Designing a minibinder against sarcosine oxidase subunit gamma

The target was sarcosine oxidase subunit gamma from Paracoccaceae.

Target sequence: MPDRSGFWPAPPAPDARLEGEGLSVRQLPPVPQVMVSGATDRFLAARDLGPAVGLLGQVTPGRYALRLARHRMLVAGVRQDHQTAGWQDGVATTPMTGALAVLEIAGPNGMALFARASAIDPRLSSASAALDFAGVHAALCRVEGALRLHVDRGLVPYLFDWIAATGMAR

Starting minibinder sequence: GISLRAHSFQRQYAFNYLFENNPEAFDDGEISEEEVDEALEKAKNLYKEWLGVDPGVTREEFEEIVKEAIELKSQ

A model of the two together, with the target as the first chain:
């Protein structure tokens, strides 16, 4: 197992590997991320964030929150100020920046890919953005016309290989 | 020794578990051995789901984390 702070080998050039008319898939630059438990509404209100969204929930780029469980969410775009275990006002936080990668999946085959990777019917609402995607745990939302998949950074090469094997990028 | 991120994650999960399943523990400072065992198993599994590795926490370390979470609520 590699060191949690280092991922080996170096990431491929995602556009060259997973670029096609059906899909394009790329790993975004590091996204600030914090996992939050407890009084999640209080955390959101203190930062003028909208409600945490469920599976395939539409968010704006920059700052958003993904519902993971009744009292747990993943917040993106919020800088970690130096907080390893903040129990303030019923809220606890864990920095996830550098541990979770974000894959952006764009193109007309995005929902077909979702259907292949997941047993979830996208027409049914889910309060949790978390799912098993291609056999691994992740959180999935929508930003404009693309999907964003938040997932263990160590699984990025596996996911590129898996998505490529579907043939859906063509 | 477990890493700071693993420790922080386990504290977050212990707090959330008690908040959802046994909030009276925050008042009386008591949690059963069965609850500790259940919480530890689930916390380790959740960490592995999100971060891909065993957090490396022992039961003894997790009990200290639980006590810490209970104490912090009272402040």
């Amino acid at each position: 197992m590699p060191d949690r702070s280092g991922f080996w080998p170096a990431p491929p050039a995602p556009d060259a590997r997973l670029e096609g008319e059906g899909l394009s898939v790329r790993q975004l630059p590091p996204v600030p991320q914090v996992m939050v438990s407890g009084a999640t509404d209080r955390f959101l209100a203190a930062r003028d964030l909208g409600p945490a969204v469920g599976l395939l929930g539409q968010v704006t780029p920059g700052r958003y929150a993904l519902r993971l469980a009744r009292h747990r969410m993943l917040v993106a775009g919020v800088r970690q100020d130096h907080q390893t275990a903040g129990w303030q006002d019923g809220v606890a936080t864990t920095p996830m920046t550098g541990a979770l990668a974000v894959l952006e999946i764009a193109g007309p085959n995005g929902m077909a890919l979702f259907a292949r990777a997941s047993a979830i019917d996208p027409r049914l609402s889910s309060a949790s953005a978390a799912l098993d995607f291609a056999g691994v745990h992740a959180a999935l939302c929508r930003v404009e016309g693309a999907l964003r998949l938040h997932v263990d950074r160590g699984l990025v090469p596996y996911l590129f290989d898996w998505i490529a094997a579907t043939g859906m990028a063509r | 020794g477990i890493s700071l991120r693993a420790h922080s994650f386990q504290r977050q999960y212990a707090f959330n578990y008690l908040f959802e399943n046994n909030p009276e523990a925050f008042d009386d400072g008591e949690i059963s051995e069965e609850e500790v065992d259940e919480a530890l198993e689930k916390a380790k599994n959740l960490y592995k789901e999100w971060l891909g590795v065993d957090p490396g926490v022992t039961r003894e370390e997790f009990e200290e984390i639980v006590k810490e979470a209970i104490e912090l609520k009272s402040q």

All the structures and binding effects described here were predicted by computation, and none was measured.

We began with F15I, in the binder's first helix, where the phenylalanine lay against G38, W87 and G90 of the target. The modelled interface deteriorated sharply, and the starting design remained the baseline, the best design so far. With isoleucine, the binder could not be placed reliably on the target. A shorter, branched side chain probably could not cover the surface that a flat ring had covered.

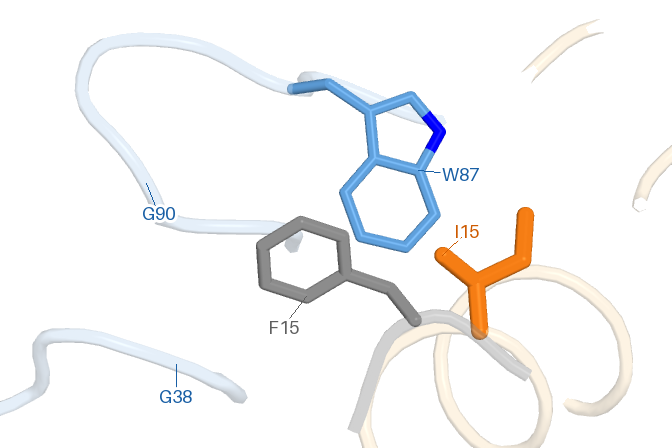
F15I laid onto the earlier design's pose, with the old side chain in gray, the new one in orange, and target residues G38, W87 and G90 in blue. Only one of the repeated predictions is pictured each time, with dashes for its possible hydrogen bonds; some don't hold up in repeat predictions, and the text doesn't count them.

E49W, in the third helix, replaced a glutamate that rested against the target's H137. Here too the modelled interface deteriorated badly, so E49 stayed. No dependable binding arrangement emerged. The bulky indole may have been hard to fit beside the histidine, or the negative charge may have mattered.

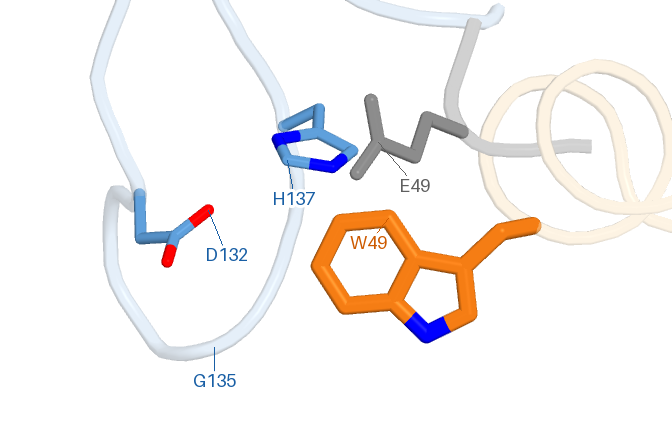
E49W, shown with target residues D132, G135 and H137.

Next came L4E, near the beginning of the first helix, at a leucine with no consistent contact with the target. The modelled interface improved, and this variant became the baseline. The glutamate found no steady partner either, although farther along the helix the binder's F19 gained a contact with the target's G38. The local contacts did not explain the result. One possibility is that glutamate, which generally suits the first turn of a helix, helped to steady it.

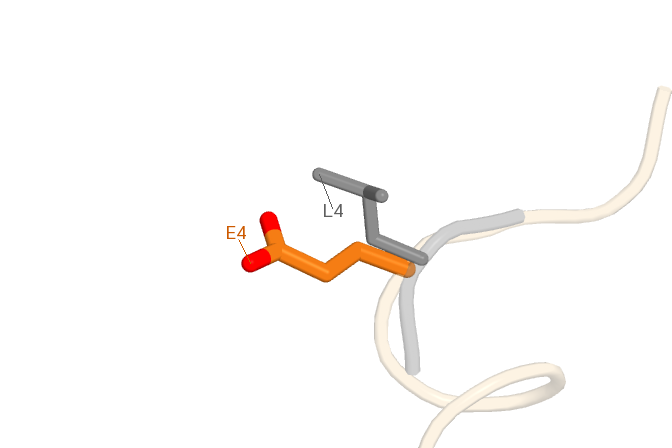
L4E, with no target residue close enough to be drawn.

Y13M exchanged a first-helix tyrosine that only grazed the target's R72 for methionine. A large deterioration of the modelled interface followed, and the mutation was set aside. The binder's position became uncertain, which so faint a contact could hardly account for. The ring may have been supporting the binder's own packing.

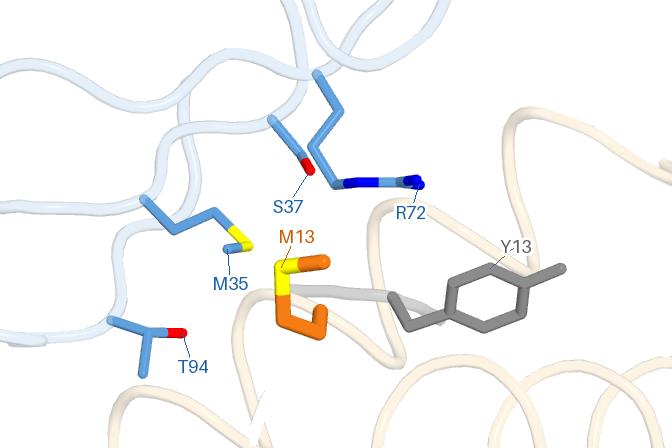
Y13M superimposed on the earlier design's pose, with target residues M35, S37, R72 and T94.

In the fourth helix, K73E reversed the charge of a lysine that leaned on the target's W87 and hydrogen-bonded to it through its own backbone. The modelled interface deteriorated severely, leaving the baseline as it was. There was no trustworthy complex to inspect. Glutamate has the same backbone as lysine, so the likelier problem was the acidic side chain in this setting.

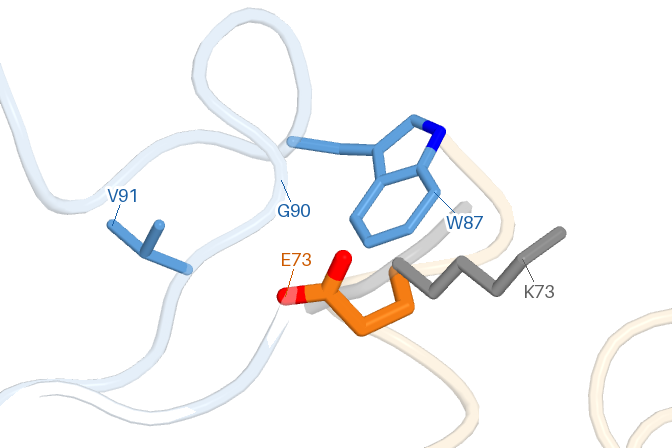
K73E laid onto the earlier design's pose, beside target residues W87, G90 and V91.

R5G removed a side chain from the first helix. The arginine had formed hydrogen bonds to the target's backbone at P95 and T97 and had touched its A99. Without it, the modelled interface deteriorated greatly, and R5 was retained. The variant had no well-defined place on the target. Glycine cannot reach out to a loop's carbonyl groups as arginine does, and it tends to loosen helices, so both effects may have contributed.

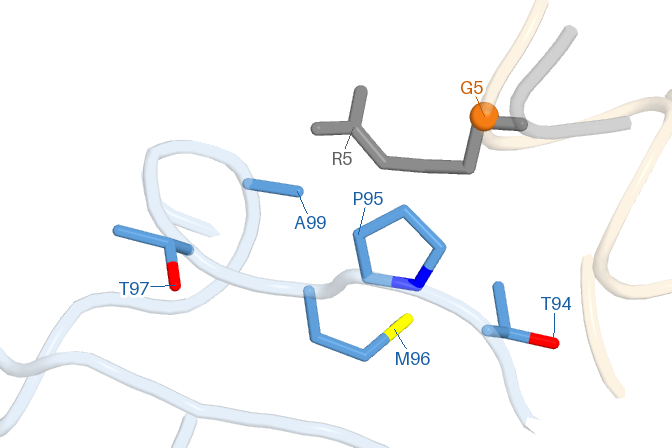
R5G overlaid on the earlier design's pose, with target residues T94, P95, M96, T97 and A99.

F19Y added a hydroxyl group to a first-helix ring that sat against G38 and H71 of the target. The modelled interface deteriorated steeply, and the baseline kept its phenylalanine. The prediction offered no reliable placement for this variant. Perhaps the hydroxyl lacked room, or it would have been shielded from water without a hydrogen-bonding partner.

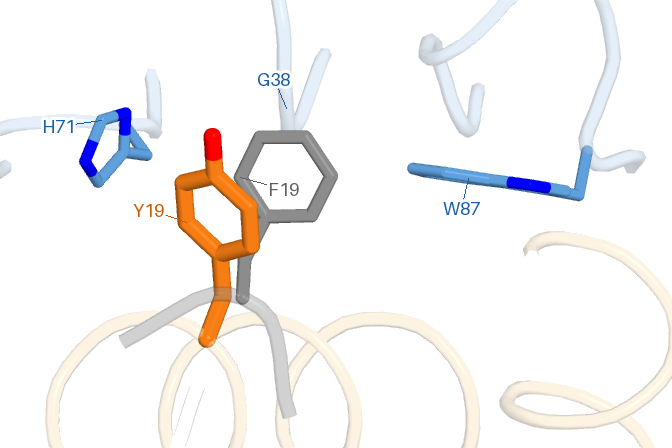
F19Y among target residues G38, H71 and W87.

The double variant F15L/Q75I altered both the first helix and the binder's tail. In the baseline, F15 contacted the target's S37, G38, W87, G90, V91 and A92, while Q75 merely brushed that same W87. The pair caused a major deterioration of the modelled interface, and neither mutation was carried forward. No convincing complex was predicted. Loss of the ring was a plausible cause, given F15I, but the two mutations were not tested separately.

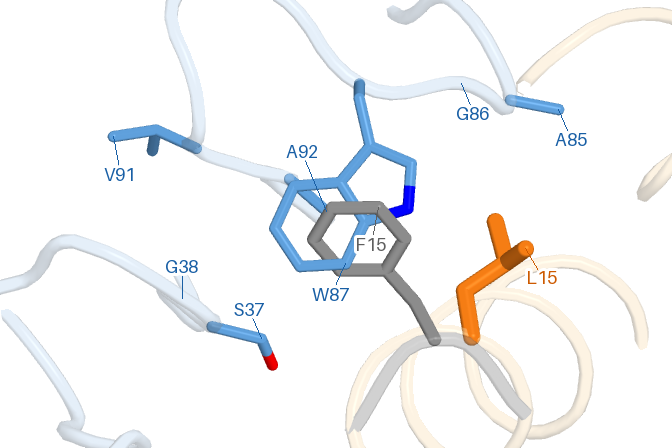
F15L, with surrounding target residues including S37, G38, W87, V91 and A92.

Y13M/L46T combined the methionine seen earlier with a threonine in the third helix. Both original residues, Y13 and L46, made only glancing contact with the target's R72. The modelled interface improved greatly, and both mutations joined L4E in the baseline. M13 now rested against R72, while T46 still hardly reached it. Elsewhere, the binder's F9 gained contact with the target's M96, its Q12 formed a hydrogen bond to the backbone of the target's T94, and its N16 formed one to the target's S37.

Recall that Y13M alone had fared very poorly on the same baseline. L46T therefore made the difference when methionine was present, although it was never tried by itself. The two changes may have repacked the binder so that its first helix settled more closely onto the target.

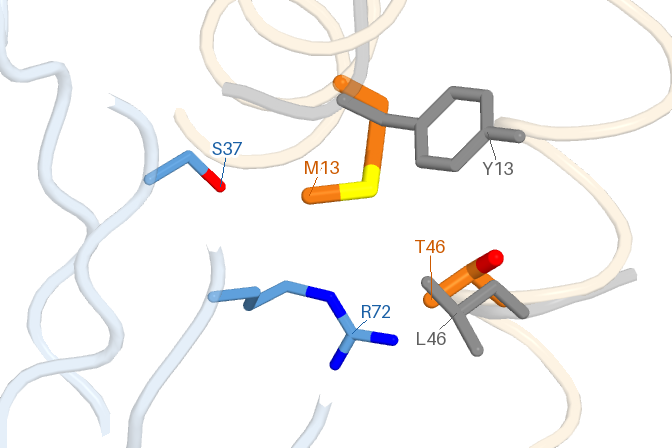
Y13M/L46T, shown with target residues S37 and R72.

W50F reduced the size of an aromatic residue in the third helix, where the tryptophan spanned the target's M35, L68, L100, H137, A138 and A139. Against the new baseline, the modelled interface deteriorated heavily, so W50 stayed. The binder could no longer be positioned with confidence. A single ring probably left too much of this largely hydrophobic patch unfilled.

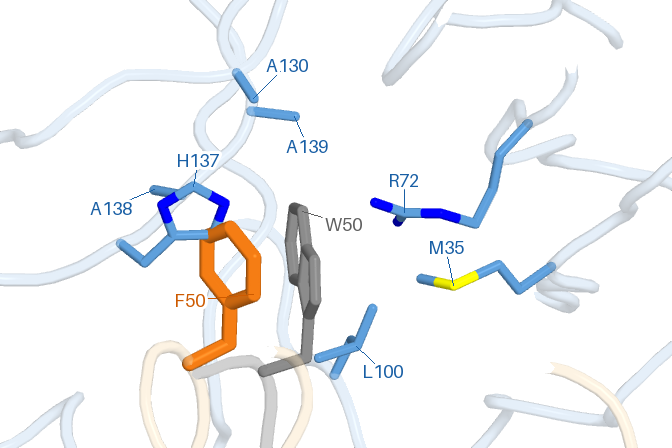
W50F laid onto the earlier design's pose, with target residues including M35, L100, H137, A138 and A139.

M13N put asparagine in place of the binder methionine that lay against the target's R72. The result was a sharp deterioration of the modelled interface, and methionine was kept. No clear binding mode remained. Asparagine is short, polar and less comfortable in a helix, so it probably could not supply the packing that methionine offered in combination with T46.

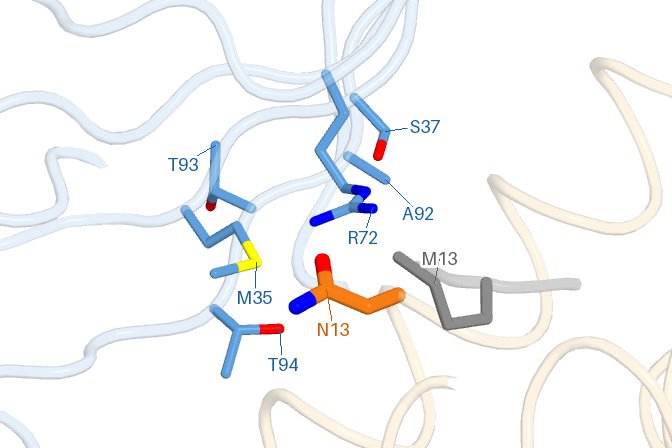
M13N superimposed on the earlier design's pose, with target residues including M35, S37, R72 and T94.

K73A trimmed the fourth-helix lysine, which in the current baseline only skimmed the target's W87. The modelled interface improved, and A73 entered the baseline. The alanine nestled against W87 and hydrogen-bonded to it through its own backbone, while the binder's M13 lost its contact with the target's R72. A small, neutral side chain may have let the helix approach the tryptophan more easily. Taken with K73E, this suggested that the position needed no positive charge but tolerated a negative one poorly, though the two mutations were made on different baselines.

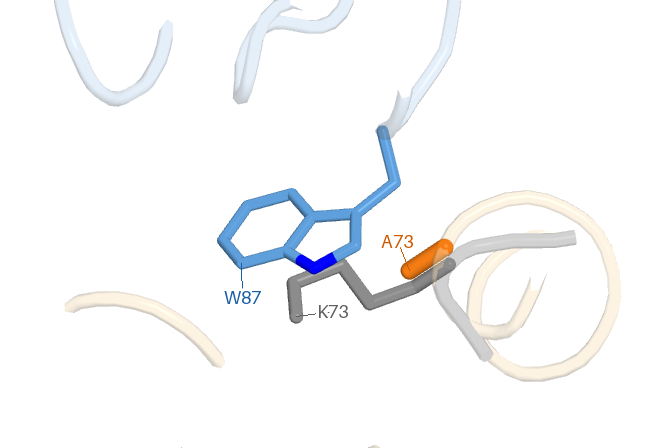
K73A beside target residue W87.

F15W/L51D enlarged the first-helix ring that touched the target's S37, W87, G90, V91 and A92, and replaced a third-helix leucine that touched the target's M96. Together they made the modelled interface deteriorate drastically, and both were dropped. The placement of the binder was unreliable. Tryptophan may have crowded its site, and aspartate may have been a poor neighbour for a nonpolar methionine, but neither could be singled out.

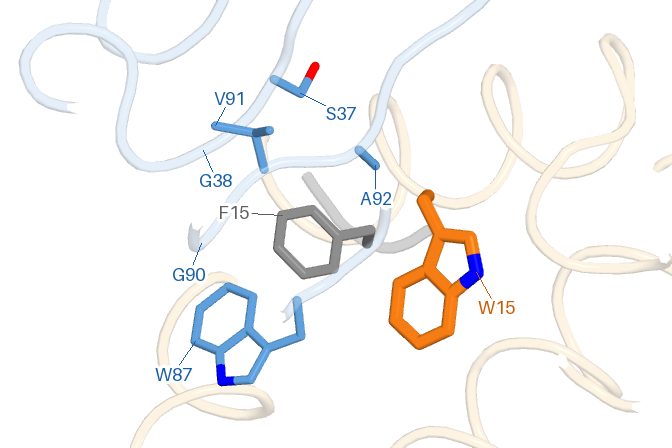
F15W overlaid on the earlier design's pose, with target residues S37, G38, W87, G90, V91 and A92.

N16M replaced a first-helix asparagine that both touched and hydrogen-bonded to the target's S37. The modelled interface deteriorated, and the baseline held. This time there was a complex to examine: methionine reached the target's S37, G38, H71 and W87, but the hydrogen bond was gone. The binder's Q12 also lost contact with the target's V36, and the binder's F15 gave up the target's S37 and V91 while gaining G86. The wider contact apparently did not make up for a lost polar interaction and disturbed neighbours.

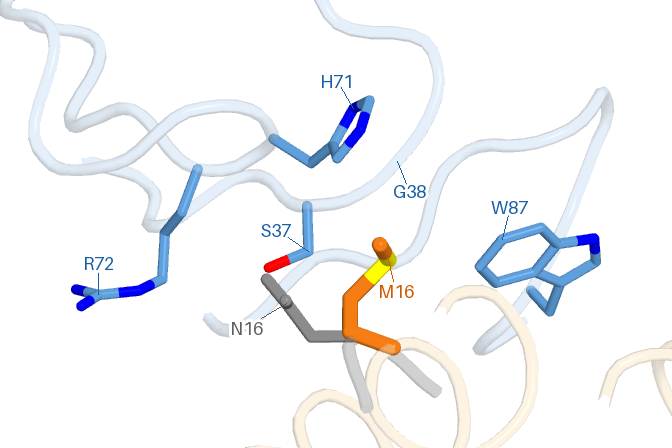
N16M among target residues S37, G38, H71, R72 and W87.

N16Y placed tyrosine at the same position, again replacing the asparagine bonded to the target's S37. The deterioration of the modelled interface was large, and N16 remained. Unlike the methionine variant, this one yielded no credible arrangement on the target. Both mutations removed the small amide, and a rigid ring was presumably harder to accommodate than a flexible chain.

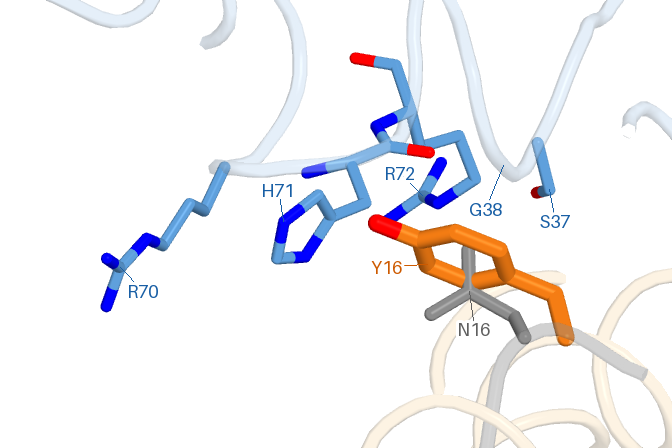
N16Y laid onto the earlier design's pose, with target residues S37, G38, R70, H71 and R72.

W50F was then tried on the baseline that included K73A. The binder's tryptophan still covered M35, L68, L100, H137, A138 and A139 of the target. Once more the modelled interface deteriorated severely, and the mutation was not kept. The binder again lacked a dependable position, strengthening the inference that this patch called for the larger ring system.

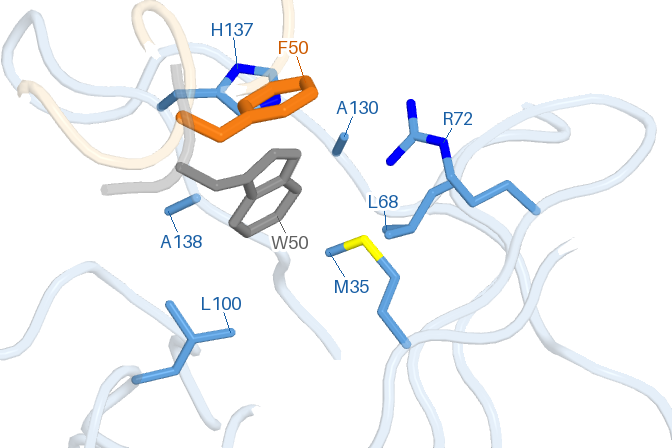
W50F superimposed on the earlier design's pose, with target residues including M35, L68, L100, H137 and A138.

E20F swapped a first-helix glutamate, which lay against the target's H71 and hydrogen-bonded to it, for phenylalanine. The modelled interface deteriorated by a wide margin, so E20 stayed. The prediction did not settle on a reliable complex. Phenylalanine cannot replace a carboxylate as a hydrogen-bond acceptor, and the loss of that pairing with the histidine was a likely cause.

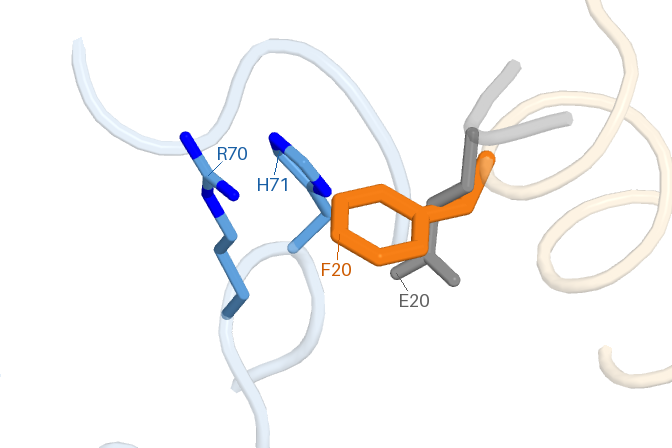
E20F overlaid on the earlier design's pose, next to target residues R70 and H71.

The best design overall was L4E/Y13M/L46T/K73A. Its modelled interface was greatly improved over that of the starting design and was predicted with confidence.

Final minibinder sequence: GISERAHSFQRQMAFNYLFENNPEAFDDGEISEEEVDEALEKAKNTYKEWLGVDPGVTREEFEEIVKEAIELASQ

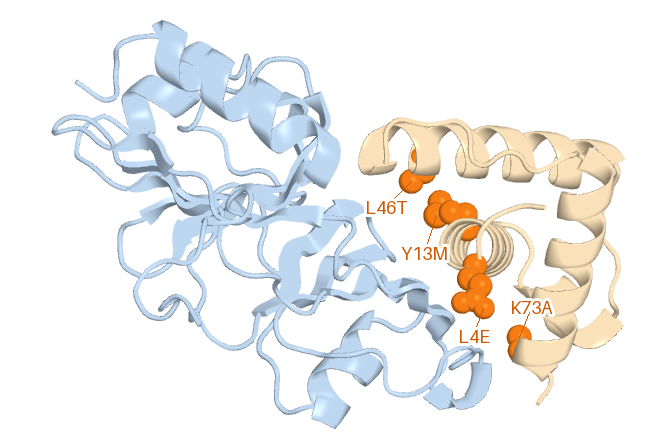
The whole final complex, with the target in pale blue, the binder in pale orange, and the side chains of L4E/Y13M/L46T/K73A as orange spheres.

So what did this target want from a binder? The predictions favored a first helix carrying well-placed polar groups. The binder's R5 bonded to the target's backbone at P95 and T97, its small amide N16 to the target's S37, and its acidic E20 to the target's H71. The binder's S8, F9 and Q12 engaged the target's strands around M35 and T94, although no variant tested them.

The predictions also favored aromatic rings of particular sizes: phenylalanine at binder positions 15 and 19, near the target's W87, and tryptophan at position 50, on the patch around the target's M35, L68 and L100. Beside that tryptophan, the binder's E49 and L51 met the target's H137 and M96, respectively. Around this core, the preferred binder residues were a small alanine at 73, glutamate at 4, and methionine at 13 when accompanied by threonine at 46.

What the predictions disfavored was shrinking those rings, adding a hydroxyl at 19, removing the arginine at 5, introducing bulky hydrophobic side chains at 16, 20 or 49, and placing asparagine at 13 or glutamate at 73. Touching more of the target did not by itself improve the modelled interface, and a mutation that was disfavored alone could be favored with a suitable partner.